Researcher: The target is a TumE family protein from a bacterial toxin-antitoxin system: MLILKLLSDADFIVSYEVHDYRQWDRGFYYNIRIVFIDSSMLIAREYIDEPQRDYSFHWQNSDNKLLKRWDNAPHYRELMTFPYHMHMESWVIESMVVSLEDVLTQIEGILKDKKS

The starting binder is an antibody Fv, numbered sequentially along each chain: VH: DVQLQESGPSLVKPSQTLSLTCSVTGDSVEYNDWSWIRKFPGNRLEYMGYVLSIGFTDYNPSLKSRISITRDTSKNQYYLDLNSVTTEDTATYYCANFSLDYWGQGTLVTVSA VL: DIVLTQSPATLSVTPGNSVSLSCRASQSISSYLHWYQQKSHESPRLLIKYASTLMSGIPSRFSGSGSGTDFTLSINSVETEDFGMYFCQQDYSRNLTFGGGTKLEIK

Modelled complex:
């Protein structure tokens, strides 16, 4: 799995754990936990069964408080409407098409700015 | 370590709903993915379906009209409901993780009048 | 549905000898074939993933081979704790199926 090599080579990632992975003829599912150098964690989940694609990338701090979430799952589409969003100290879920690599790039940038 | 424990009735009458609970310790039901499997008399195994942490369920096509897999993250449990059972649903029922690398001990459910 | 046919249905062996268990798929499933052991009154235990990857904690006398439609589980120098049922399982399609099993018993 090419994504596991990306995780292993990234200097802002301390460790990762594959909780679930399955691949079949039309798709795959993974559930991966990724720990970053600031002790924050990303719970990365992606489901593909062509043509359907759904994902949830949940980034939380070491106290399990939400930092940011990237999500297009049906459950979160209802929460993406402004009148129905909860606006706490965390980011609201972005429903645009993103990849795990896009998310990791954004996290890397945020972590690098904190060090600056 | 993660442990899975099935619970529920050992006897169910035909036409009723079979309801089972899987209690999970050592890991989060909310952030992980879970399966139900059953083993018939005669050692035939059947994958029944799964519930993913992202909220998706998928079921064996032969069961799709009768099966529901749900969860209660506050109790760290997930559930099997099988409607309109017949004697052919007599089996040992197992909960397991999605990848099928750890399983509960199984619970025998007999469907009989 | 992808049908997995296991043979033989029963295999009798004297401890210390080696055996091979066969699983044949009704269509190519690449290497998406997994092997389980189930002893009496126990739950299934995953032995091998993806045809040949031995799971952590499984004795090295177990090995798996094959791809496509023909798969083999091999046990070198069978021990008394190895007796029981062995199942193959595919997840090449979303509708997962198991083979009918092979009973490994003492000769």
């Amino acid at each position: 799995m090419l994504i596991l090599k990306l995780l292993s080579d990234a200097d802002f990632i301390v460790s990762y754990e594959v909780h679930d992975y399955r691949q079949w003829d039309r798709g795959f599912y993974y559930n991966i936990r990724i720990v970053f150098i600031d002790s924050s964690m990303l719970i990365a989940r992606e489901y593909i069964d062509e043509p359907q694609r759904d994902y949830s990338f949940h980034w939380q701090n070491s106290d399990n408080k939400l930092l940011k979430r990237w999500d297009n799952a049906p459950h979160y589409r209802e929460l993406m409407t402004f009148p129905y969003h909860m606006h706490m100290e965390s980011w609201v879920i972005e429903s645009m098409v993103v990849s795990l690599e896009d998310v990791l790039t954004q996290i890397e940038g945020i972590l690098k700015d904190k060090k600056s | 370590d993660v442990q899975l424990q099935e619970s529920g009735p050992s006897l169910v009458k035909p036409s009723q709903t079979l309801s089972l609970t899987c209690s999970v310790t050592g890991d989060s039901v909310e952030y992980n993915d879970w399966s139900w499997i059953r083993k018939f008399p005669g050692n035939r195994l059947e994958y029944m379906g799964y519930v993913l942490s992202i909220g998706f369920t998928d079921y064996n096509p032969s069961l799709k009209s009768r099966i529901s897999i749900t969860r209660d993250t506050s109790k760290n449990q997930y559930y099997l409901d099988l409607n309109s059972v017949t004697t052919e649903d007599t089996a040992t029922y197992y909960c397991a993780n999605f990848s099928l690398d750890y399983w509960g001990q199984g619970t025998l459910v007999t469907v009989s009048a | 549905d992808i049908v997995l046919t296991q043979s033989p249905a029963t295999l009798s062996v004297t401890p210390g000898n080696s055996v091979s268990l066969s699983c044949r798929a009704s269509q190519s499933i690449s290497s998406y074939l997994h092997w389980y052991q189930q002893k009496s009154h126990e739950s299934p235990r995953l032995l091998i993933k993806y045809a040949s990857t031995l799971m952590s904690g499984i004795p090295s006398r177990f090995s798996g081979s094959g791809s496509g439609t023909d798969f083999t589980l091999s046990i070198n120098s069978v021990e008394t704790e190895d007796f029981g049922m062995y199942f193959c399982q595919q997840d090449y399609s979303r509708n997962l199926t198991f083979g009918g099993g092979t009973k490994l018993e003492i000769k």

Where does it sit?

Modeller: Mostly across the target's strands, where charged Asp20, Arg22, Arg45 and Asp49 mix with aromatic Trp24, Tyr29 and Tyr47. The complexes are computed models, and every outcome is a prediction rather than a measurement.

Researcher: What happens with heavy-chain threonine in place of Ser53 and tryptophan in place of Phe98?

Modeller: The variant greatly underperforms the start in silico. Ser53, in CDR-H2, hydrogen-bonds to target Tyr29 and Arg45, while Phe98, in CDR-H3, rests against Asp20, Arg22 and Tyr29. Added bulk may crowd either spot, but no reliable pose emerges.

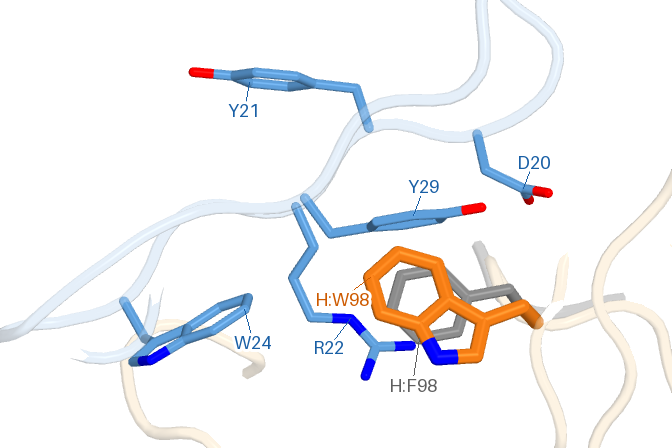
Tryptophan (orange) in place of heavy-chain Phe98 (gray), with target residues including Asp20, Arg22 and Tyr29 (blue). Dashes in these pictures mark polar contacts in a single prediction; the discussion ignores those that don't recur across predictions.

Researcher: And methionine in place of heavy-chain Leu52?

Modeller: It underperforms by a wide margin. Leucine lies against target Tyr29 and Tyr47. Its branched shape may suit those rings better than a flexible chain, though methionine's contacts remain uncertain.

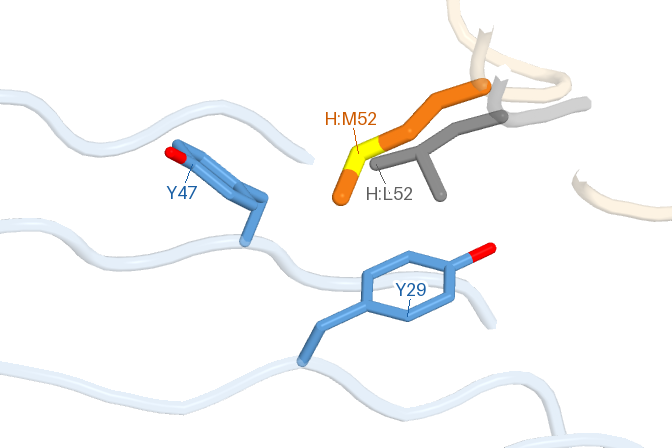
Methionine in place of heavy-chain Leu52, with target Tyr29 and Tyr47.

Researcher: Isoleucine in place of heavy-chain Tyr50, with phenylalanine in place of light-chain Leu96?

Modeller: This pair underperforms badly in silico. Tyr50 grazes target Arg22 and Tyr47, and Leu96, in CDR-L3, leans on Arg22. Without a dependable new pose, the cause is unclear.

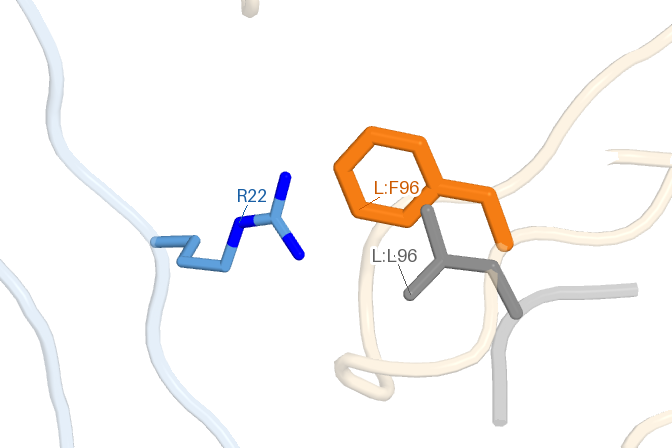
Phenylalanine in place of light-chain Leu96, with target Arg22.

Researcher: What about light-chain lysine in place of Tyr50 and tyrosine in place of Asp91?

Modeller: That underperforms. This Tyr50 only brushes target Tyr21, while Asp91 lies against Arg22. The variant cannot be placed reliably, but a more positive surface plausibly suits that arginine less.

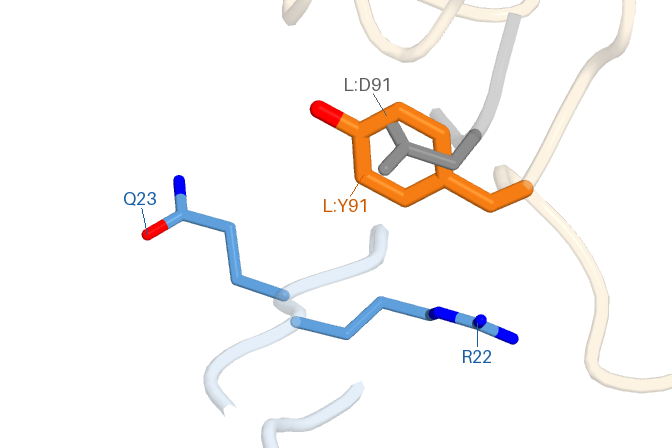
Tyrosine in place of light-chain Asp91, with target Arg22 and Gln23.

Researcher: Heavy-chain proline in place of Tyr31 and glycine in place of Ser53?

Modeller: In silico, they underperform severely. Tyr31, in CDR-H1, contacts target Ile43 and makes backbone hydrogen bonds with Asn31 and Arg33. Proline may distort that backbone and glycine lacks serine's hydroxyl, but the new arrangement is unresolved.

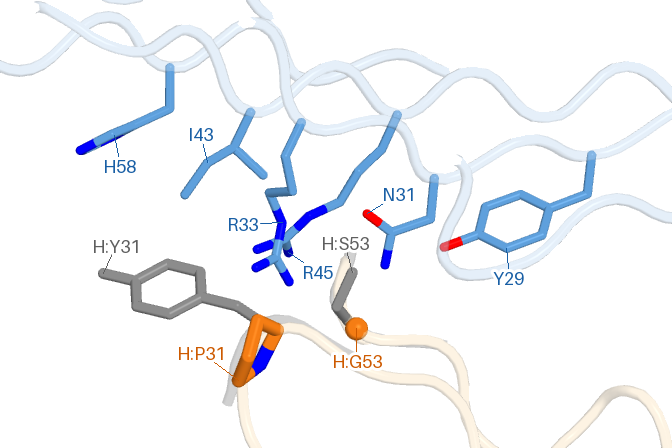
Heavy-chain proline in place of Tyr31 and glycine in place of Ser53, with target Asn31, Arg33 and Arg45.

Researcher: How about heavy-chain tyrosine in place of Phe98 and arginine in place of Ser99?

Modeller: The variant greatly underperforms. Ser99 makes backbone and side-chain hydrogen bonds with target Asp20. Arginine could be too long despite its complementary charge, though there is no trustworthy pose to check.

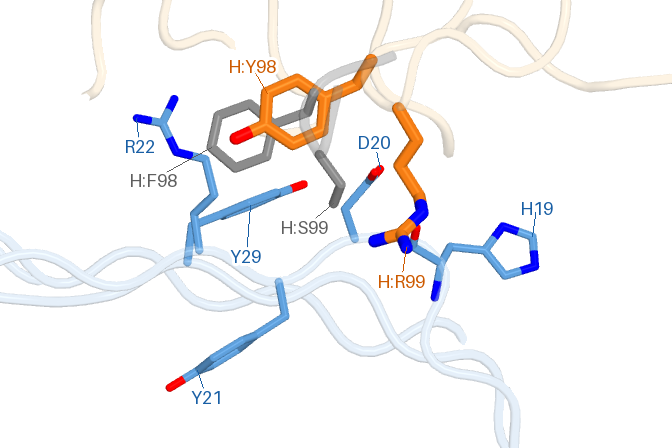
Heavy-chain tyrosine in place of Phe98 and arginine in place of Ser99, with target Asp20, Arg22 and Tyr29.

Researcher: Light-chain phenylalanine in place of Arg94 and methionine in place of Leu96?

Modeller: Together they underperform heavily. Arg94 lies against target Trp24, hydrogen-bonds to Tyr47 and forms a salt bridge with Asp49. Phenylalanine can make neither polar link. The new contacts, including methionine's with Arg22, are uncertain.

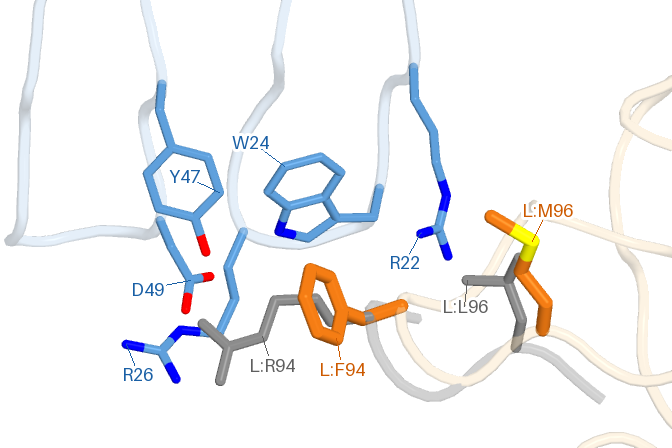
Light-chain phenylalanine in place of Arg94 and methionine in place of Leu96, with target Arg22, Trp24 and Asp49.

Researcher: Proline in place of both heavy-chain Asp101 and light-chain Leu96?

Modeller: This far outperforms the start in silico and becomes the working design. Position 101 has no stable target contact before or after. Pro96 only grazes target Arg22, which gains packing from heavy-chain Ser99 and backbone hydrogen bonds with light-chain Asp91 and Ser93. The loops may fit around Arg22 better, but neither proline can be credited alone.

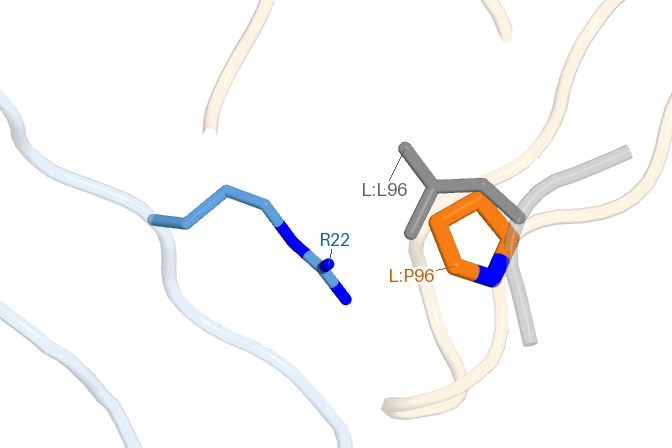
Proline in place of light-chain Leu96, with target Arg22.

Researcher: From there, heavy-chain tyrosine in place of Asp33 and valine in place of Ser99?

Modeller: That underperforms the working design by a lot. Although Asp33 sits near like-charged target Asp20, it hydrogen-bonds to Tyr29 and Asn31. Losing those bonds and serine's hydroxyl may outweigh any relief of repulsion, though the pose is unsettled.

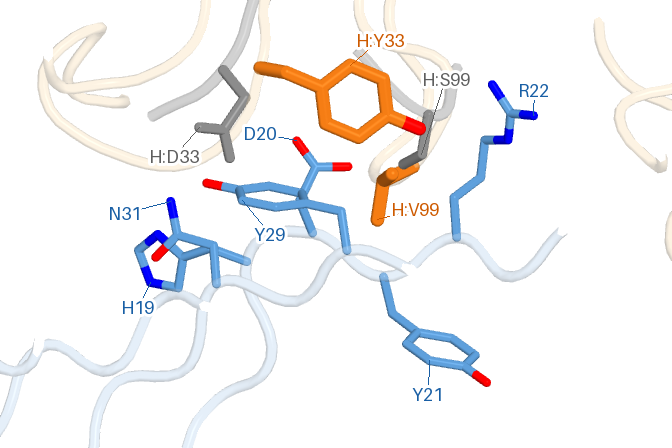
Heavy-chain tyrosine in place of Asp33 and valine in place of Ser99, overlaid on the earlier pose with target Asp20, Tyr29 and Asn31.

Researcher: Light-chain glutamate in place of Tyr32 and arginine in place of Asp91?

Modeller: They underperform sharply in silico. The binder shifts, and position 32 trades packing against target Gln23 for a faint touch on Tyr21. Arg91 still meets Arg22, but without aspartate's salt bridge and backbone hydrogen bond, so charge reversal probably contributes.

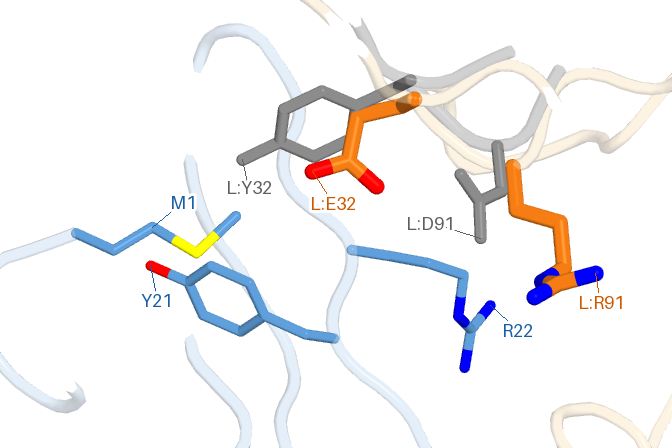
Light-chain glutamate in place of Tyr32 and arginine in place of Asp91, overlaid in the new pose with target Tyr21 and Arg22.

Researcher: Glutamine in place of heavy-chain Phe56, with histidine in place of light-chain Asp91?

Modeller: The combination greatly underperforms. In CDR-H2, position 56 keeps target Tyr47 but loses Gln52. His91 stays against Arg22 and hydrogen-bonds to Asp20, which may not repay the lost salt bridge.

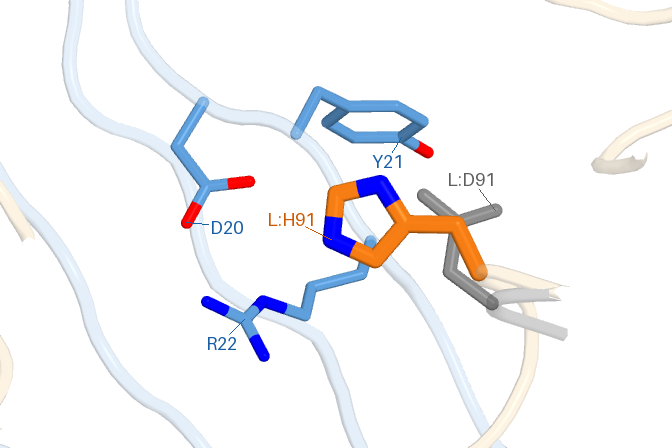
Histidine in place of light-chain Asp91, overlaid in the new pose with target Asp20 and Arg22.

Researcher: Heavy-chain methionine in place of Asn97 and tyrosine in place of Phe98?

Modeller: By a large margin, this underperforms. Position 97 moves its glancing contact from target Asp20 to His19. Tyr98 retains Asp20 and Arg22 but loses Tyr29, perhaps because its hydroxyl displaces the ring.

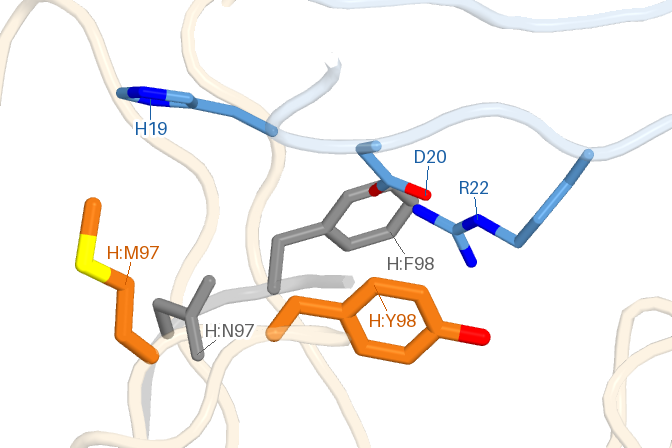
Heavy-chain methionine in place of Asn97 and tyrosine in place of Phe98, overlaid in the new pose with target His19, Asp20 and Arg22.

Researcher: Heavy-chain valine in place of Phe56 and glycine in place of Ser99?

Modeller: The variant underperforms in silico. Val56 keeps target Tyr47 but not Gln52. Gly99 gives up the Asp20 bonds and Arg22 packing, merely skimming His19. Either mutation could contribute.

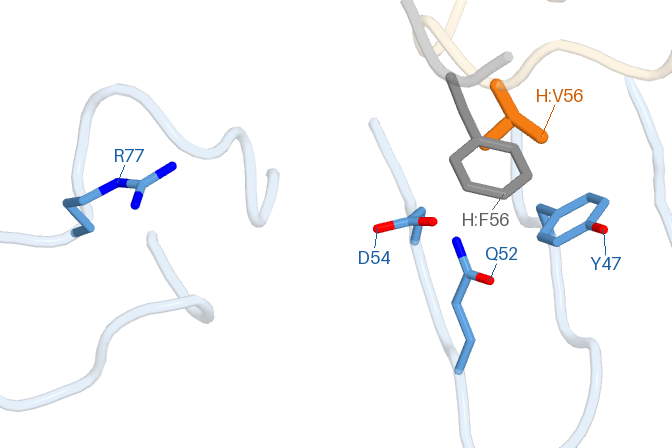
Valine in place of heavy-chain Phe56, with target Tyr47, Gln52 and Asp54.

Researcher: What about heavy-chain tryptophan in place of Phe98 and tyrosine in place of Pro101?

Modeller: It underperforms. Trp98 keeps target Asp20, Arg22 and Tyr29, and position 101 still has no stable contact. Heavy-chain Tyr50, Ser53 and Ser99 lose hydrogen bonds to target Tyr47, Arg45 and Asp20, so the cost may be indirect.

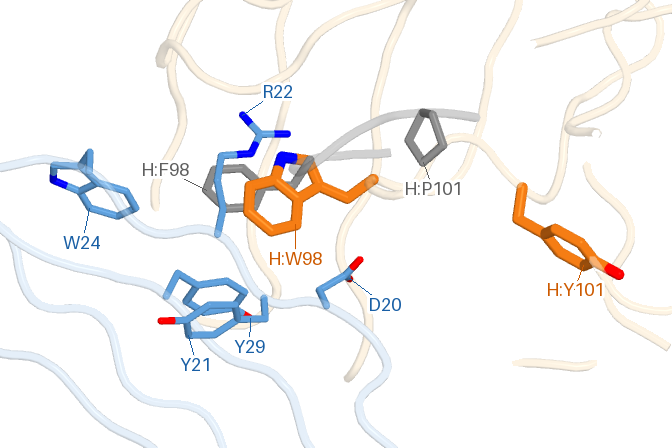
Heavy-chain tryptophan in place of Phe98 and tyrosine in place of Pro101, with target Asp20, Arg22 and Tyr29.

Researcher: And glycine in place of heavy-chain Ser99 alone?

Modeller: Alone, it underperforms severely. Its contacts with target Asp20 and Arg22 again disappear, suggesting that serine anchors this loop. Heavy-chain Tyr50 and Ser53 also lose their bonds to target Tyr47 and Arg45. The smaller loss when this glycine is paired with Val56 hints that valine partly compensates.

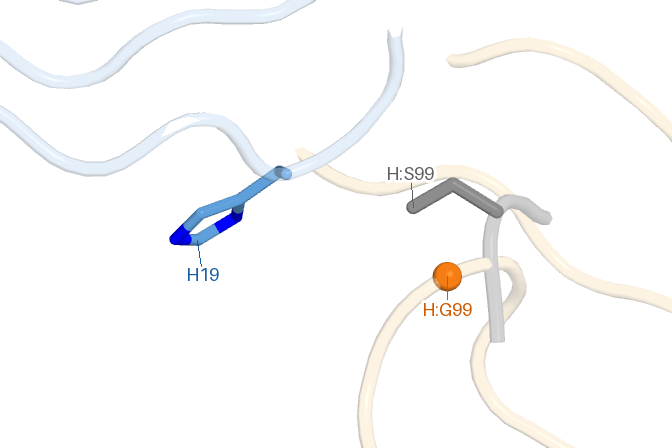
Glycine in place of heavy-chain Ser99, overlaid in the new pose with target His19.

Researcher: Isoleucine in place of heavy-chain Phe56?

Modeller: It outperforms the working design in silico and is kept. Ile56 retains target Tyr47 and exchanges Gln52 for Asp54, while heavy-chain Ile54 gains packing against target Tyr29. A compact branched side chain apparently fits better, even though light-chain Arg94 loses its hydrogen bond to target Tyr47.

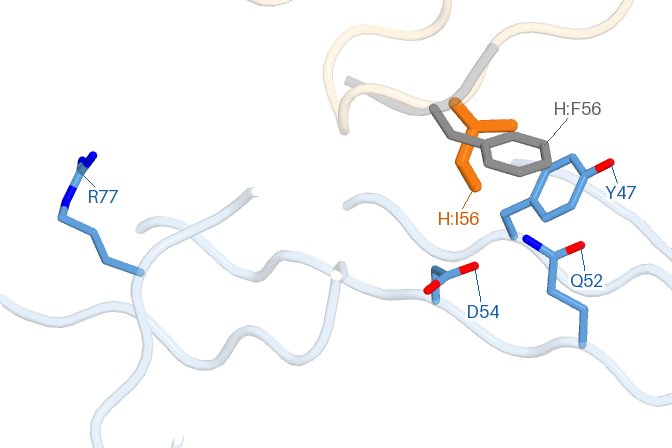
Isoleucine in place of heavy-chain Phe56, with target Tyr47, Gln52 and Asp54.

Researcher: Which design is best overall?

Modeller: The one with heavy-chain Ile56 and Pro101 and light-chain Pro96, which far outperforms the start in silico: VH: DVQLQESGPSLVKPSQTLSLTCSVTGDSVEYNDWSWIRKFPGNRLEYMGYVLSIGITDYNPSLKSRISITRDTSKNQYYLDLNSVTTEDTATYYCANFSLPYWGQGTLVTVSA VL: DIVLTQSPATLSVTPGNSVSLSCRASQSISSYLHWYQQKSHESPRLLIKYASTLMSGIPSRFSGSGSGTDFTLSINSVETEDFGMYFCQQDYSRNPTFGGGTKLEIK

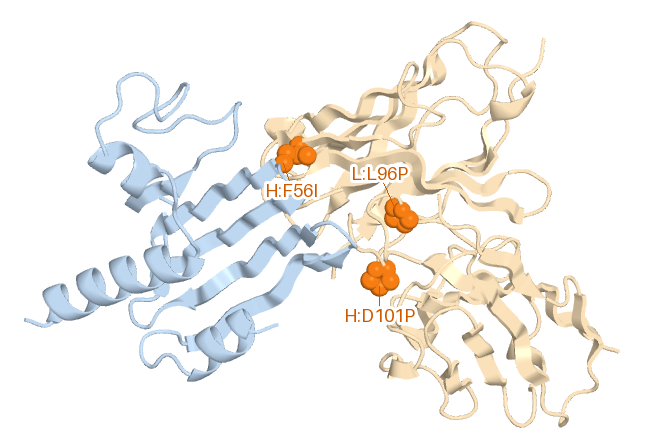
The final complex, with the target pale blue, the binder pale orange and the mutated side chains as orange spheres.

Researcher: What does this target want from a binder?

Modeller: The predictions favor surrounding target Arg22 with acidic light-chain Asp91, backbone hydrogen bonds along CDR-L3, and heavy-chain Phe98, while small, polar heavy-chain Ser99 bonds to target Asp20. They favor branched aliphatic residues at heavy-chain 52, 54 and 56 against target Tyr29 and Tyr47, and the two prolines as a pair. They also support keeping the hydrogen bonds of heavy-chain 31 to 33 and 53, and light-chain Arg94's salt bridge to target Asp49. They disfavor heavy-chain methionine at 52 and glycine at 99. Larger rings at heavy-chain 98 and removing the acid at light-chain 91 also look unfavorable, though that evidence comes only from paired mutations.